# Antibody mutations at a modelled interface with ribosomal protein uL18

The target was the bacterial large ribosomal subunit protein uL18.

Target sequence (residues cited without a prefix): MNEIKHTISRRRARAAKTKARSLLSRTRPRLIVHRSNRHIYAQLVGGDGKILAVADSSKLKGSDPIEVSQQVGRAVAKLALEKKISEVVFDRKHYKYHGRVKAIAEGARAEGLRF

Starting Fv (heavy chain H:, light chain L:, each numbered sequentially): VH: QVQLPESGPRLVKPSETLSLTCSVSGESITNKQYSWTWIRQHPGKGLEWIGNIYYKGDTDYSPSLKTRLTISIDTSKNQFYLRLNSATAADTAVYYCARLLNLGQSVISIDGDMAVWGQGTTVTVSS VL: DIVMTQSPLSLPVTPGEPASISCRSSQSGLDSDGPTFLDWYLQKPGQSPQLLIYLDTGRASGVPDRFSGSGSGTYFTLKISRVEAEDVGVYYCMQELGDLSTFGQGTKVEIK

Predicted structure:
Amino acid sequence: MNEIKHTISRRRARAAKTKARSLLSRTRPRLIVHRSNRHIYAQLVGGDGKILAVADSSKLKGSDPIEVSQQVGRAVAKLALEKKISEVVFDRKHYKYHGRVKAIAEGARAEGLRF
Amino acid sequence: QVQLPESGPRLVKPSETLSLTCSVSGESITNKQYSWTWIRQHPGKGLEWIGNIYYKGDTDYSPSLKTRLTISIDTSKNQFYLRLNSATAADTAVYYCARLLNLGQSVISIDGDMAVWGQGTTVTVSS
Amino acid sequence: DIVMTQSPLSLPVTPGEPASISCRSSQSGLDSDGPTFLDWYLQKPGQSPQLLIYLDTGRASGVPDRFSGSGSGTYFTLKISRVEAEDVGVYYCMQELGDLSTFGQGTKVEIK
Repeated sequence: MNEIKHTISRRRARAAKTKARSLLSRTRPRLIVHRSNRHIYAQLVGGDGKILAVADSSKLKGSDPIEVSQQVGRAVAKLALEKKISEVVFDRKHYKYHGRVKAIAEGARAEGLRF
Repeated sequence: QVQLPESGPRLVKPSETLSLTCSVSGESITNKQYSWTWIRQHPGKGLEWIGNIYYKGDTDYSPSLKTRLTISIDTSKNQFYLRLNSATAADTAVYYCARLLNLGQSVISIDGDMAVWGQGTTVTVSS
Repeated sequence: DIVMTQSPLSLPVTPGEPASISCRSSQSGLDSDGPTFLDWYLQKPGQSPQLLIYLDTGRASGVPDRFSGSGSGTYFTLKISRVEAEDVGVYYCMQELGDLSTFGQGTKVEIK
């Protein structure tokens, strides 16, 4: 799910301030996190809006949600680096930076992705 | 450039087997990032998914066609095939093959064209 | 089996105006908490279908930015911000859930 389409109405209250920052980072690829009760996944989106990679926890083996989330982060970061993308904007949407969301970020950084 | 021409008989008699070939050029059919797909379109109607085959030979079939349907792959010829047994007039359609993403993977890398379709071949089932 | 229902089935449009097509999955209450894999295709008269939008929101190569996809769960929308004459044809949504794929019945877009 593309965060841009979901957040348009929720972000208008902050639009002026966020728009200025968004324009400065518009050409950088984005690492977008999606979380539900059962799943977490990450999308790598290029500056042109194309989806370049997806990593999805539902197909990974493991019983520890944090460990599985780290694997998601590592997998999508490995693909980013293979595509010569070493730096991204991390987009956690409305999720707090902790738990599974933090684990994705830590896994991606451990693989060498900067953000 | 990847191309997926369809070939096979254009006229099939009722109760006989409808058989088509998709010849893949410009890429190896063994690429695990993709599914190799059959879709059809009845006259004046919309698109209907028939089934997928993957590089190792695994298949997914439309439940409505499953009992009559076989999709197979020949990696040495870089081809995959459709067999639909016991054809009826209701099987008259344009048949497409396509390369789509293999969404069964936990990690999907998307490079270049997401979906590639053949030009389609019309098959008529009649006496 | 999953049924994808498109609305409207026929959409007469005036060039320059916006257009919107919806697609709804029949498997309400089924697992919607994973990633959504809904695609939009355009079949122009006499052509094979061409991909417009993939994975809900990604634009395929060469697709103008006047096309956008949105939605989640069981309800999805394709929007054309300003219709052009070249946009006529039949639009299909397609969704893959588990090991099954299903097309919507199509929306015919034509200039009125």

All structures and binding outcomes described here were predicted computationally, and none was measured.

## H:Q105L + L:D56L

This pair ranked far better than the starting design and became the baseline. In CDR-H3, H:Leu105 only grazed target Lys59, as the glutamine had, and neither L:Asp56 nor L:Leu56 in CDR-L2 made steady contact. Elsewhere, L:Asp33 gained packing against His39. These small differences did not explain so large a gain.

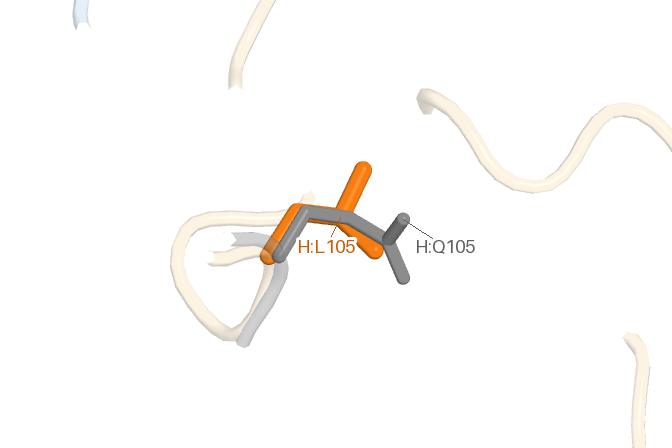
H:Q105L, with the old side chain gray and the new one orange; target residues, blue in other close-ups, were too distant to draw. Dashes in these pictures mark polar contacts in a single prediction; the text follows the consensus of the predictions, so the two can differ.

## H:S106E + L:D33Y

These mutations were predicted to be very harmful, and the complex could not be modelled reliably. In the baseline, H:Ser106 paired its backbone with Asp56 and rested against Lys59 and Leu60. L:Asp33 formed a hydrogen bond to Ser36 and a salt bridge with Arg38. Glutamate may have been repelled by Asp56, while tyrosine removed the charge that complemented Arg38.

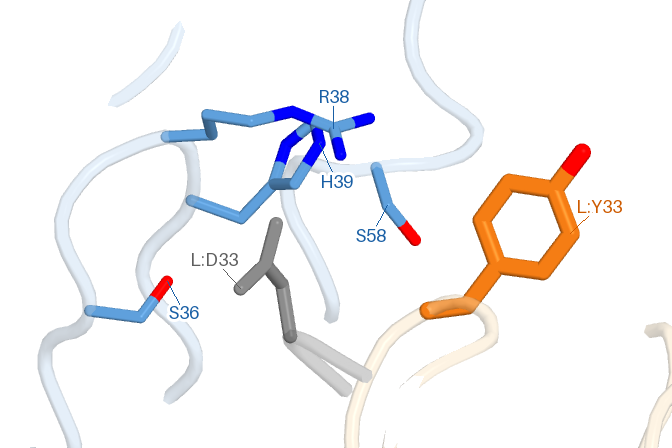
L:D33Y, superimposed on the earlier pose, with Ser36, Arg38, His39 and Ser58.

## H:L103V + H:G104I + H:D111E + L:Y54N

The variant ranked far worse, and its placement was uncertain. Previously, the H:Leu103 backbone had bonded to Lys59, which H:Gly104 brushed, and H:Asp111 had formed a salt bridge with Lys83. Framework residue L:Tyr54 had lain against Ile51 and bonded to its backbone. The β-branched residues may have strained CDR-H3, or asparagine may have been too short to replace tyrosine.

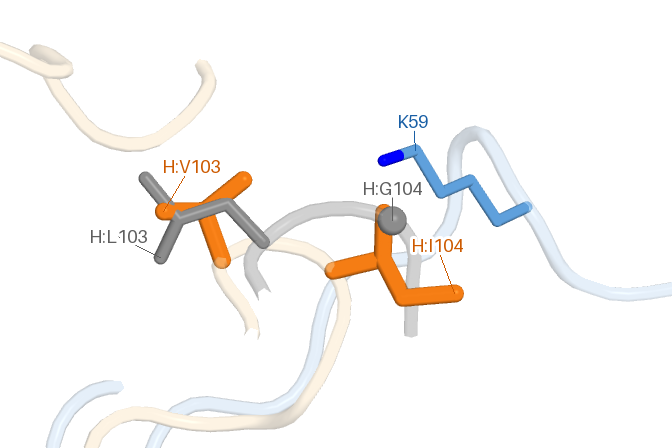
H:G104I and H:L103V, superimposed on the earlier pose, with Lys59.

## L:P35A + L:G58L

This combination was expected to reduce affinity. In CDR-L1, L:Pro35 had nestled against Tyr41 and Asp56, whereas alanine made a backbone hydrogen bond to His39. L:Gly58 had skimmed Gly49 and Ile51, but leucine met His34 and Gln43. The antibody shifted, breaking the L:Asp33–Arg38 salt bridge and the L:Tyr54–Ile51 hydrogen bond. New packing elsewhere apparently did not compensate.

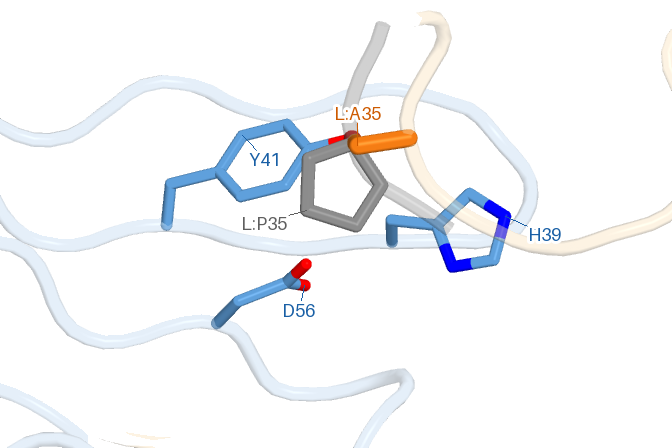
L:P35A, with the old binder superimposed on the new pose, beside His39, Tyr41 and Asp56.

## H:I110L + L:D33Y + L:P35Y + L:Y54W

Together, these mutations were predicted to be severely damaging, and no dependable binding mode emerged. Each altered an established contact: H:Ile110 with Ile51 and Leu52, L:Asp33 with Arg38, L:Pro35 with Tyr41, and L:Tyr54 with Ile51. The larger aromatic side chains may have crowded the light-chain interface.

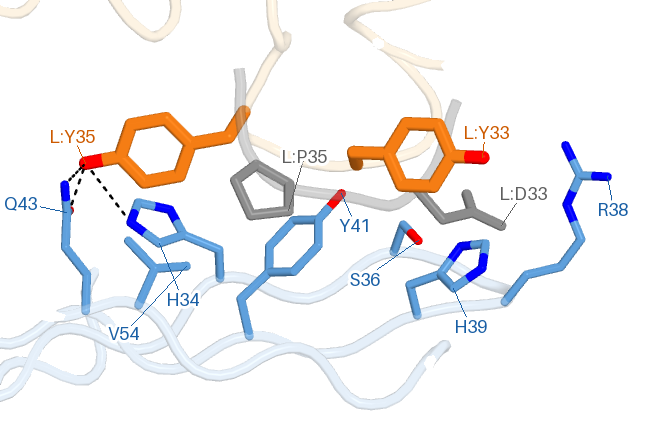
L:D33Y and L:P35Y, with target residues including Ser36, Arg38, His39 and Tyr41.

## H:L105V + L:G34R

The pair ranked worse than the baseline. H:Val105 kept the leucine's marginal contact with Lys59. L:Gly34 had brushed Asp56, and arginine also reached His39 and Ser58, but only lightly and without forming a salt bridge. Neighboring L:Asp33 lost its packing against His39, suggesting that replacing glycine disturbed the loop.

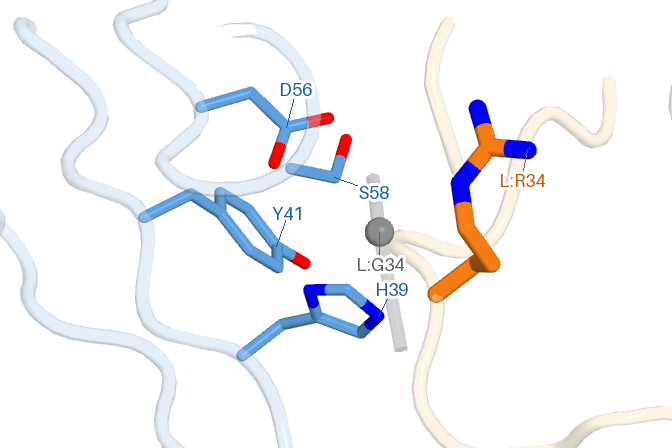
L:G34R beside His39, Tyr41, Asp56 and Ser58.

## H:G104R + L:T57I

These mutations were predicted to be helpful and were carried forward. H:Arg104, like glycine, only grazed Lys59. L:Thr57 had lightly touched Ile51, while isoleucine also skimmed Ile32, Gln43, Val45 and Gly49, a largely nonpolar patch that plausibly suited it. Nearby, the L:Leu55 backbone gained a hydrogen bond to Gln43, and L:Arg59 paired backbones with Gly49. The gain came despite L:Asp33 losing its Arg38 salt bridge and His39 packing.

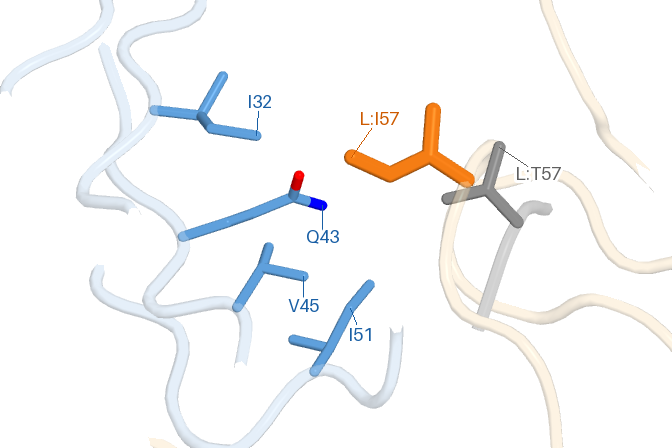
L:T57I with Ile32, Gln43, Val45 and Ile51.

## H:S35A + L:L38V + L:L56D + L:D99N

This variant ranked better and became the new baseline. The restored L:Asp56 brushed Tyr41, whereas leucine had made no steady contact; the other mutated positions made none before or after. L:Asp33 regained its salt bridge with Arg38, while H:Leu103 lost its backbone bond to Lys59. The benefit was probably indirect, and the reversion showed that L:Leu56 was dispensable in this background.

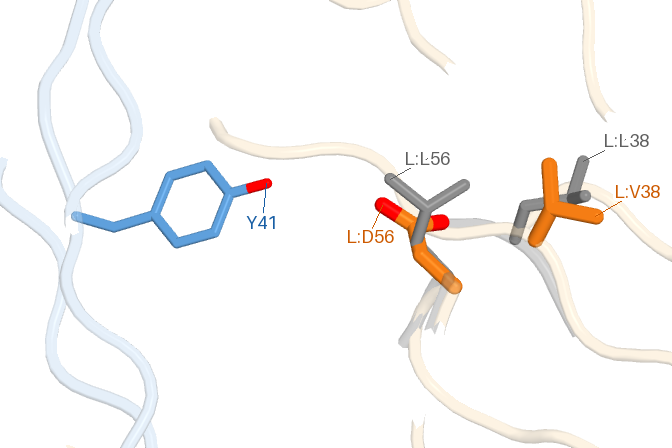
L:L56D and L:L38V, shown with Tyr41.

## H:V107K + L:L30R + L:S32D + L:G34T

The set was expected to reduce affinity sharply. H:Val107 had sat against helix residues Ala75 and Leu79. Lysine contacted Ala55 and Ala75 instead, and H:Ser109 also lost its packing with Leu79. A charged side chain probably suited this hydrophobic surface poorly. However, CDR-L1 changed too: L:Arg30 and L:Asp32 lost their predecessors' faint contacts, and L:Thr34 brushed His39 but no longer Ser58.

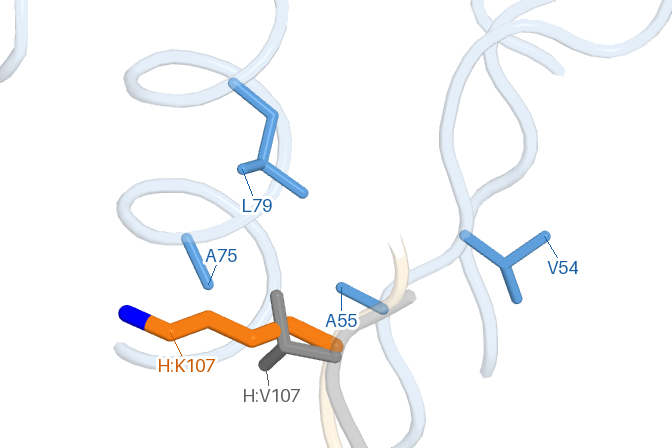
H:V107K with Val54, Ala55, Ala75 and Leu79.

## H:R104V + L:L30S

This pair was predicted to be strongly harmful. H:Val104 grazed Lys59 just as arginine had. L:Leu30 had lightly touched Arg35 and Ser36, but serine made no steady contact, and the L:Asp33–Arg38 salt bridge disappeared. Leucine may have supported the shape of CDR-L1, although the contacts alone hardly accounted for the size of the decline.

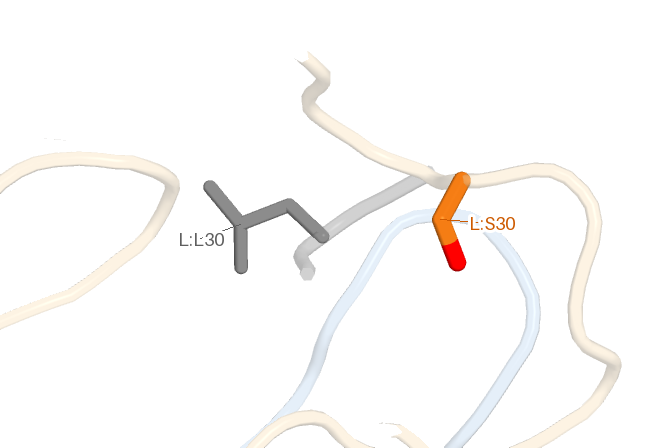
L:L30S, with the old binder superimposed on the new pose and no target residue near enough to draw.

## H:S106Q + L:S61E

With these mutations the design ranked worse. H:Gln106 retained the serine's backbone pairing with Asp56 and its contact with Lys59, and added packing against Leu60. L:Glu61 replaced the serine's hydrogen bond to Lys50 with a salt bridge. These seemingly favorable contacts left the result unexplained, though exposed salt bridges often barely repay the cost of desolvation.

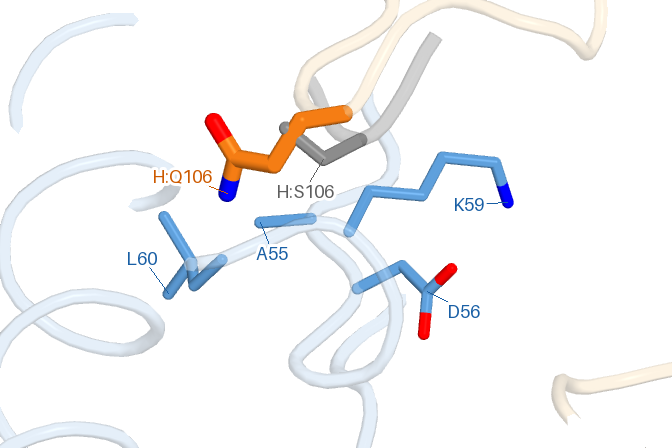
H:S106Q beside Ala55, Asp56, Lys59 and Leu60.

## H:S109Q + L:I57Y

The combination was predicted to be damaging. H:Gln109 lay against Leu79 and Lys83 but lacked the serine's hydrogen bond to Lys83. L:Tyr57 pressed more closely than isoleucine on Ile32, Gln43, Val45 and Ile51, and bonded to Gln43. Meanwhile, hydrogen bonds were lost from L:Leu55 to Gln43 and from L:Arg59 to Asp48 and Gly49. The ring may have gained its contacts by displacing the surrounding loop.

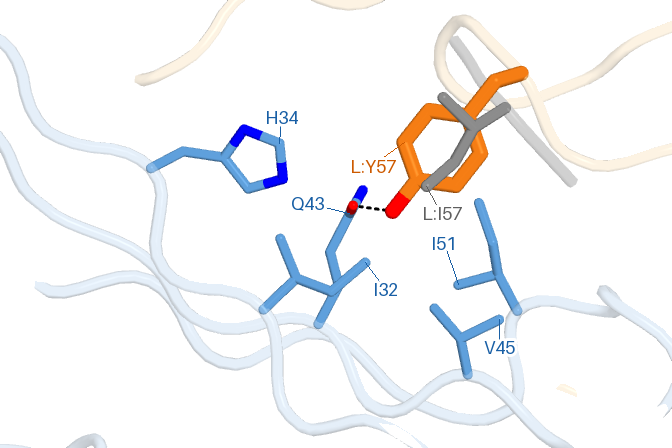
L:I57Y with Ile32, His34, Gln43, Val45 and Ile51.

## H:S106G + L:D33A + L:G34R + L:Y54N

This variant ranked far worse, and the antibody moved on the target. H:Gly106 kept the backbone bond to Asp56 but lost the packing against Lys59. L:Ala33 rested on Ser36 in place of the Arg38 salt bridge, and L:Arg34 leaned on His39, which glycine had only brushed. L:Asn54 lost the tyrosine's hold on Ile51 entirely. Removing several anchoring side chains probably outweighed the contacts gained elsewhere.

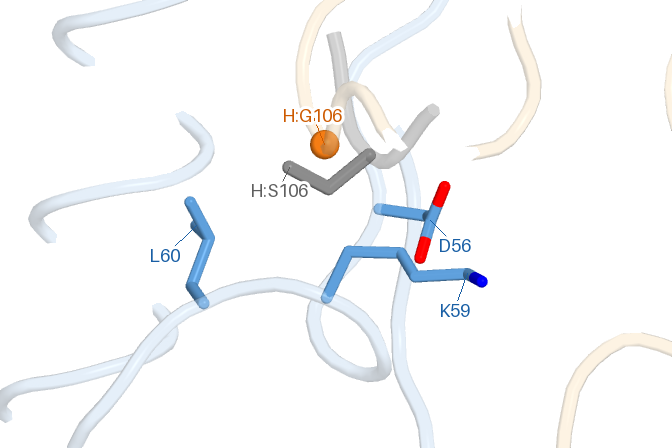
H:S106G beside Asp56, Lys59 and Leu60.

## H:R104S + L:G29D + L:G34I + L:P35Y

These mutations were expected to reduce affinity greatly. H:Ser104 still grazed Lys59. The faint contacts of the CDR-L1 glycines moved away from His39, to Asn37 for L:Asp29 and to Ser36 and Tyr41 for L:Ile34. L:Tyr35 made packing contacts and hydrogen bonds with His34 and Tyr41 but lost the proline's contact with Asp56. Glycine and proline have distinctive backbone preferences, so replacing them may have destabilized the loop's binding conformation.

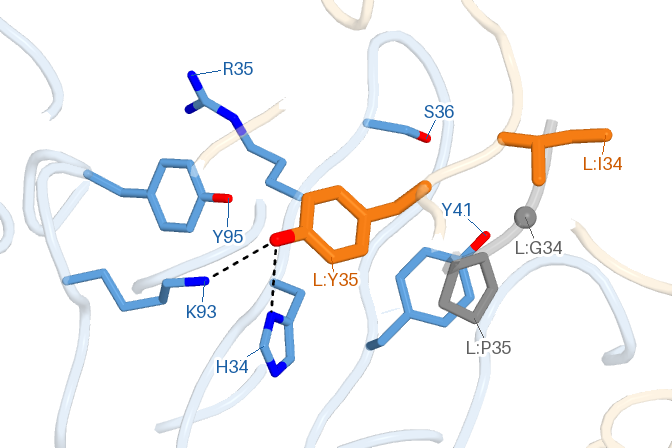
L:P35Y and L:G34I, with the old binder superimposed on the new pose, near residues including His34, Ser36 and Tyr41.

## H:L105K + H:S109Y + L:D33W + L:I57F

The set was predicted to be highly damaging. H:Lys105 brushed Lys59 rather than Asp56. H:Tyr109 preserved the serine's contacts with Leu79 and Lys83, but Lys83 lost its bonds to H:Ile110 and H:Asp111. L:Trp33 gave up the Arg38 salt bridge for a glancing contact with His39. L:Phe57 sat more firmly than isoleucine on Gln43, Val45 and Ile51, yet, as with tyrosine, the L:Leu55–Gln43 bond disappeared. Aromatic bulk seemed to come at the expense of polar contacts.

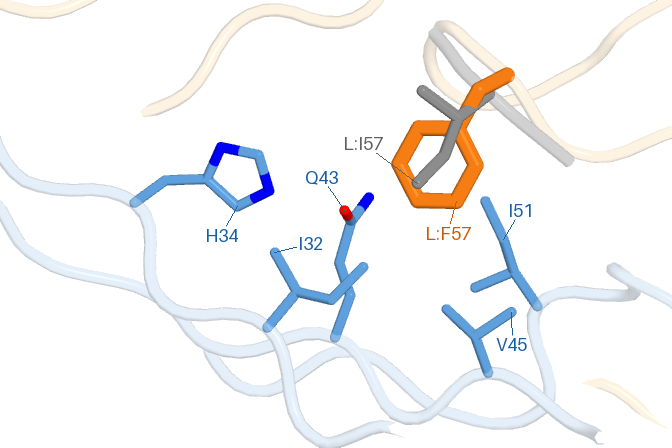
L:I57F with Ile32, His34, Gln43, Val45 and Ile51.

## Resulting design

The best design overall arose from H:S35A + L:L38V + L:L56D + L:D99N and retained the earlier H:Q105L, H:G104R and L:T57I. It ranked far better than the start, and its interface was predicted with confidence.

Final sequence: VH: QVQLPESGPRLVKPSETLSLTCSVSGESITNKQYAWTWIRQHPGKGLEWIGNIYYKGDTDYSPSLKTRLTISIDTSKNQFYLRLNSATAADTAVYYCARLLNLRLSVISIDGDMAVWGQGTTVTVSS VL: DIVMTQSPLSLPVTPGEPASISCRSSQSGLDSDGPTFVDWYLQKPGQSPQLLIYLDIGRASGVPDRFSGSGSGTYFTLKISRVEAEDVGVYYCMQELGNLSTFGQGTKVEIK

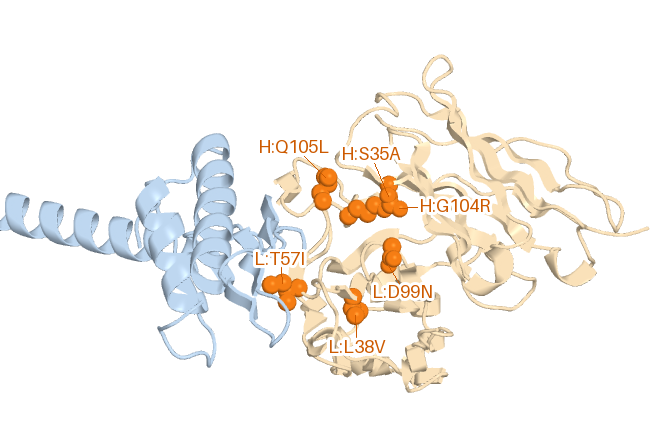
The final complex, with the target pale blue, the antibody pale orange and side chains differing from the start as orange spheres.

## What the predictions favored

The predictions favored a CDR-H3 running alongside the target strand, with the backbones of H:Ser106, H:Ile108 and H:Ile110 bonded to Asp56, Val54 and Leu52, respectively. Aliphatic side chains matched the hydrophobic surfaces: H:Val107 on Ala75 and Leu79, and H:Ile110 on Ile51 and Leu52. Small, polar H:Ser109 and acidic H:Asp111 engaged Lys83.

In the light chain, the preferred arrangement placed acidic L:Asp33 near Arg38, L:Pro35 and L:Phe37 against Tyr41, and aromatic L:Tyr54 with L:Leu55 against Ile51. Medium-sized, aliphatic L:Ile57 appeared to leave room for CDR-L2 hydrogen bonds to Gln43, Asp48 and Gly49, with L:Ser61 bonding to Lys50.

The predictions disfavored variants that put a charge at H:Val107, enlarged H:Ser109, made L:Ile57 aromatic, or replaced H:Arg104, H:Ser106, L:Leu30, L:Asp33, L:Gly34, L:Pro35 or L:Tyr54. Because mutations always came in groups, these individual preferences remained inferences. Predicted gains came from changes around the edge of the interface that left its central residues in place.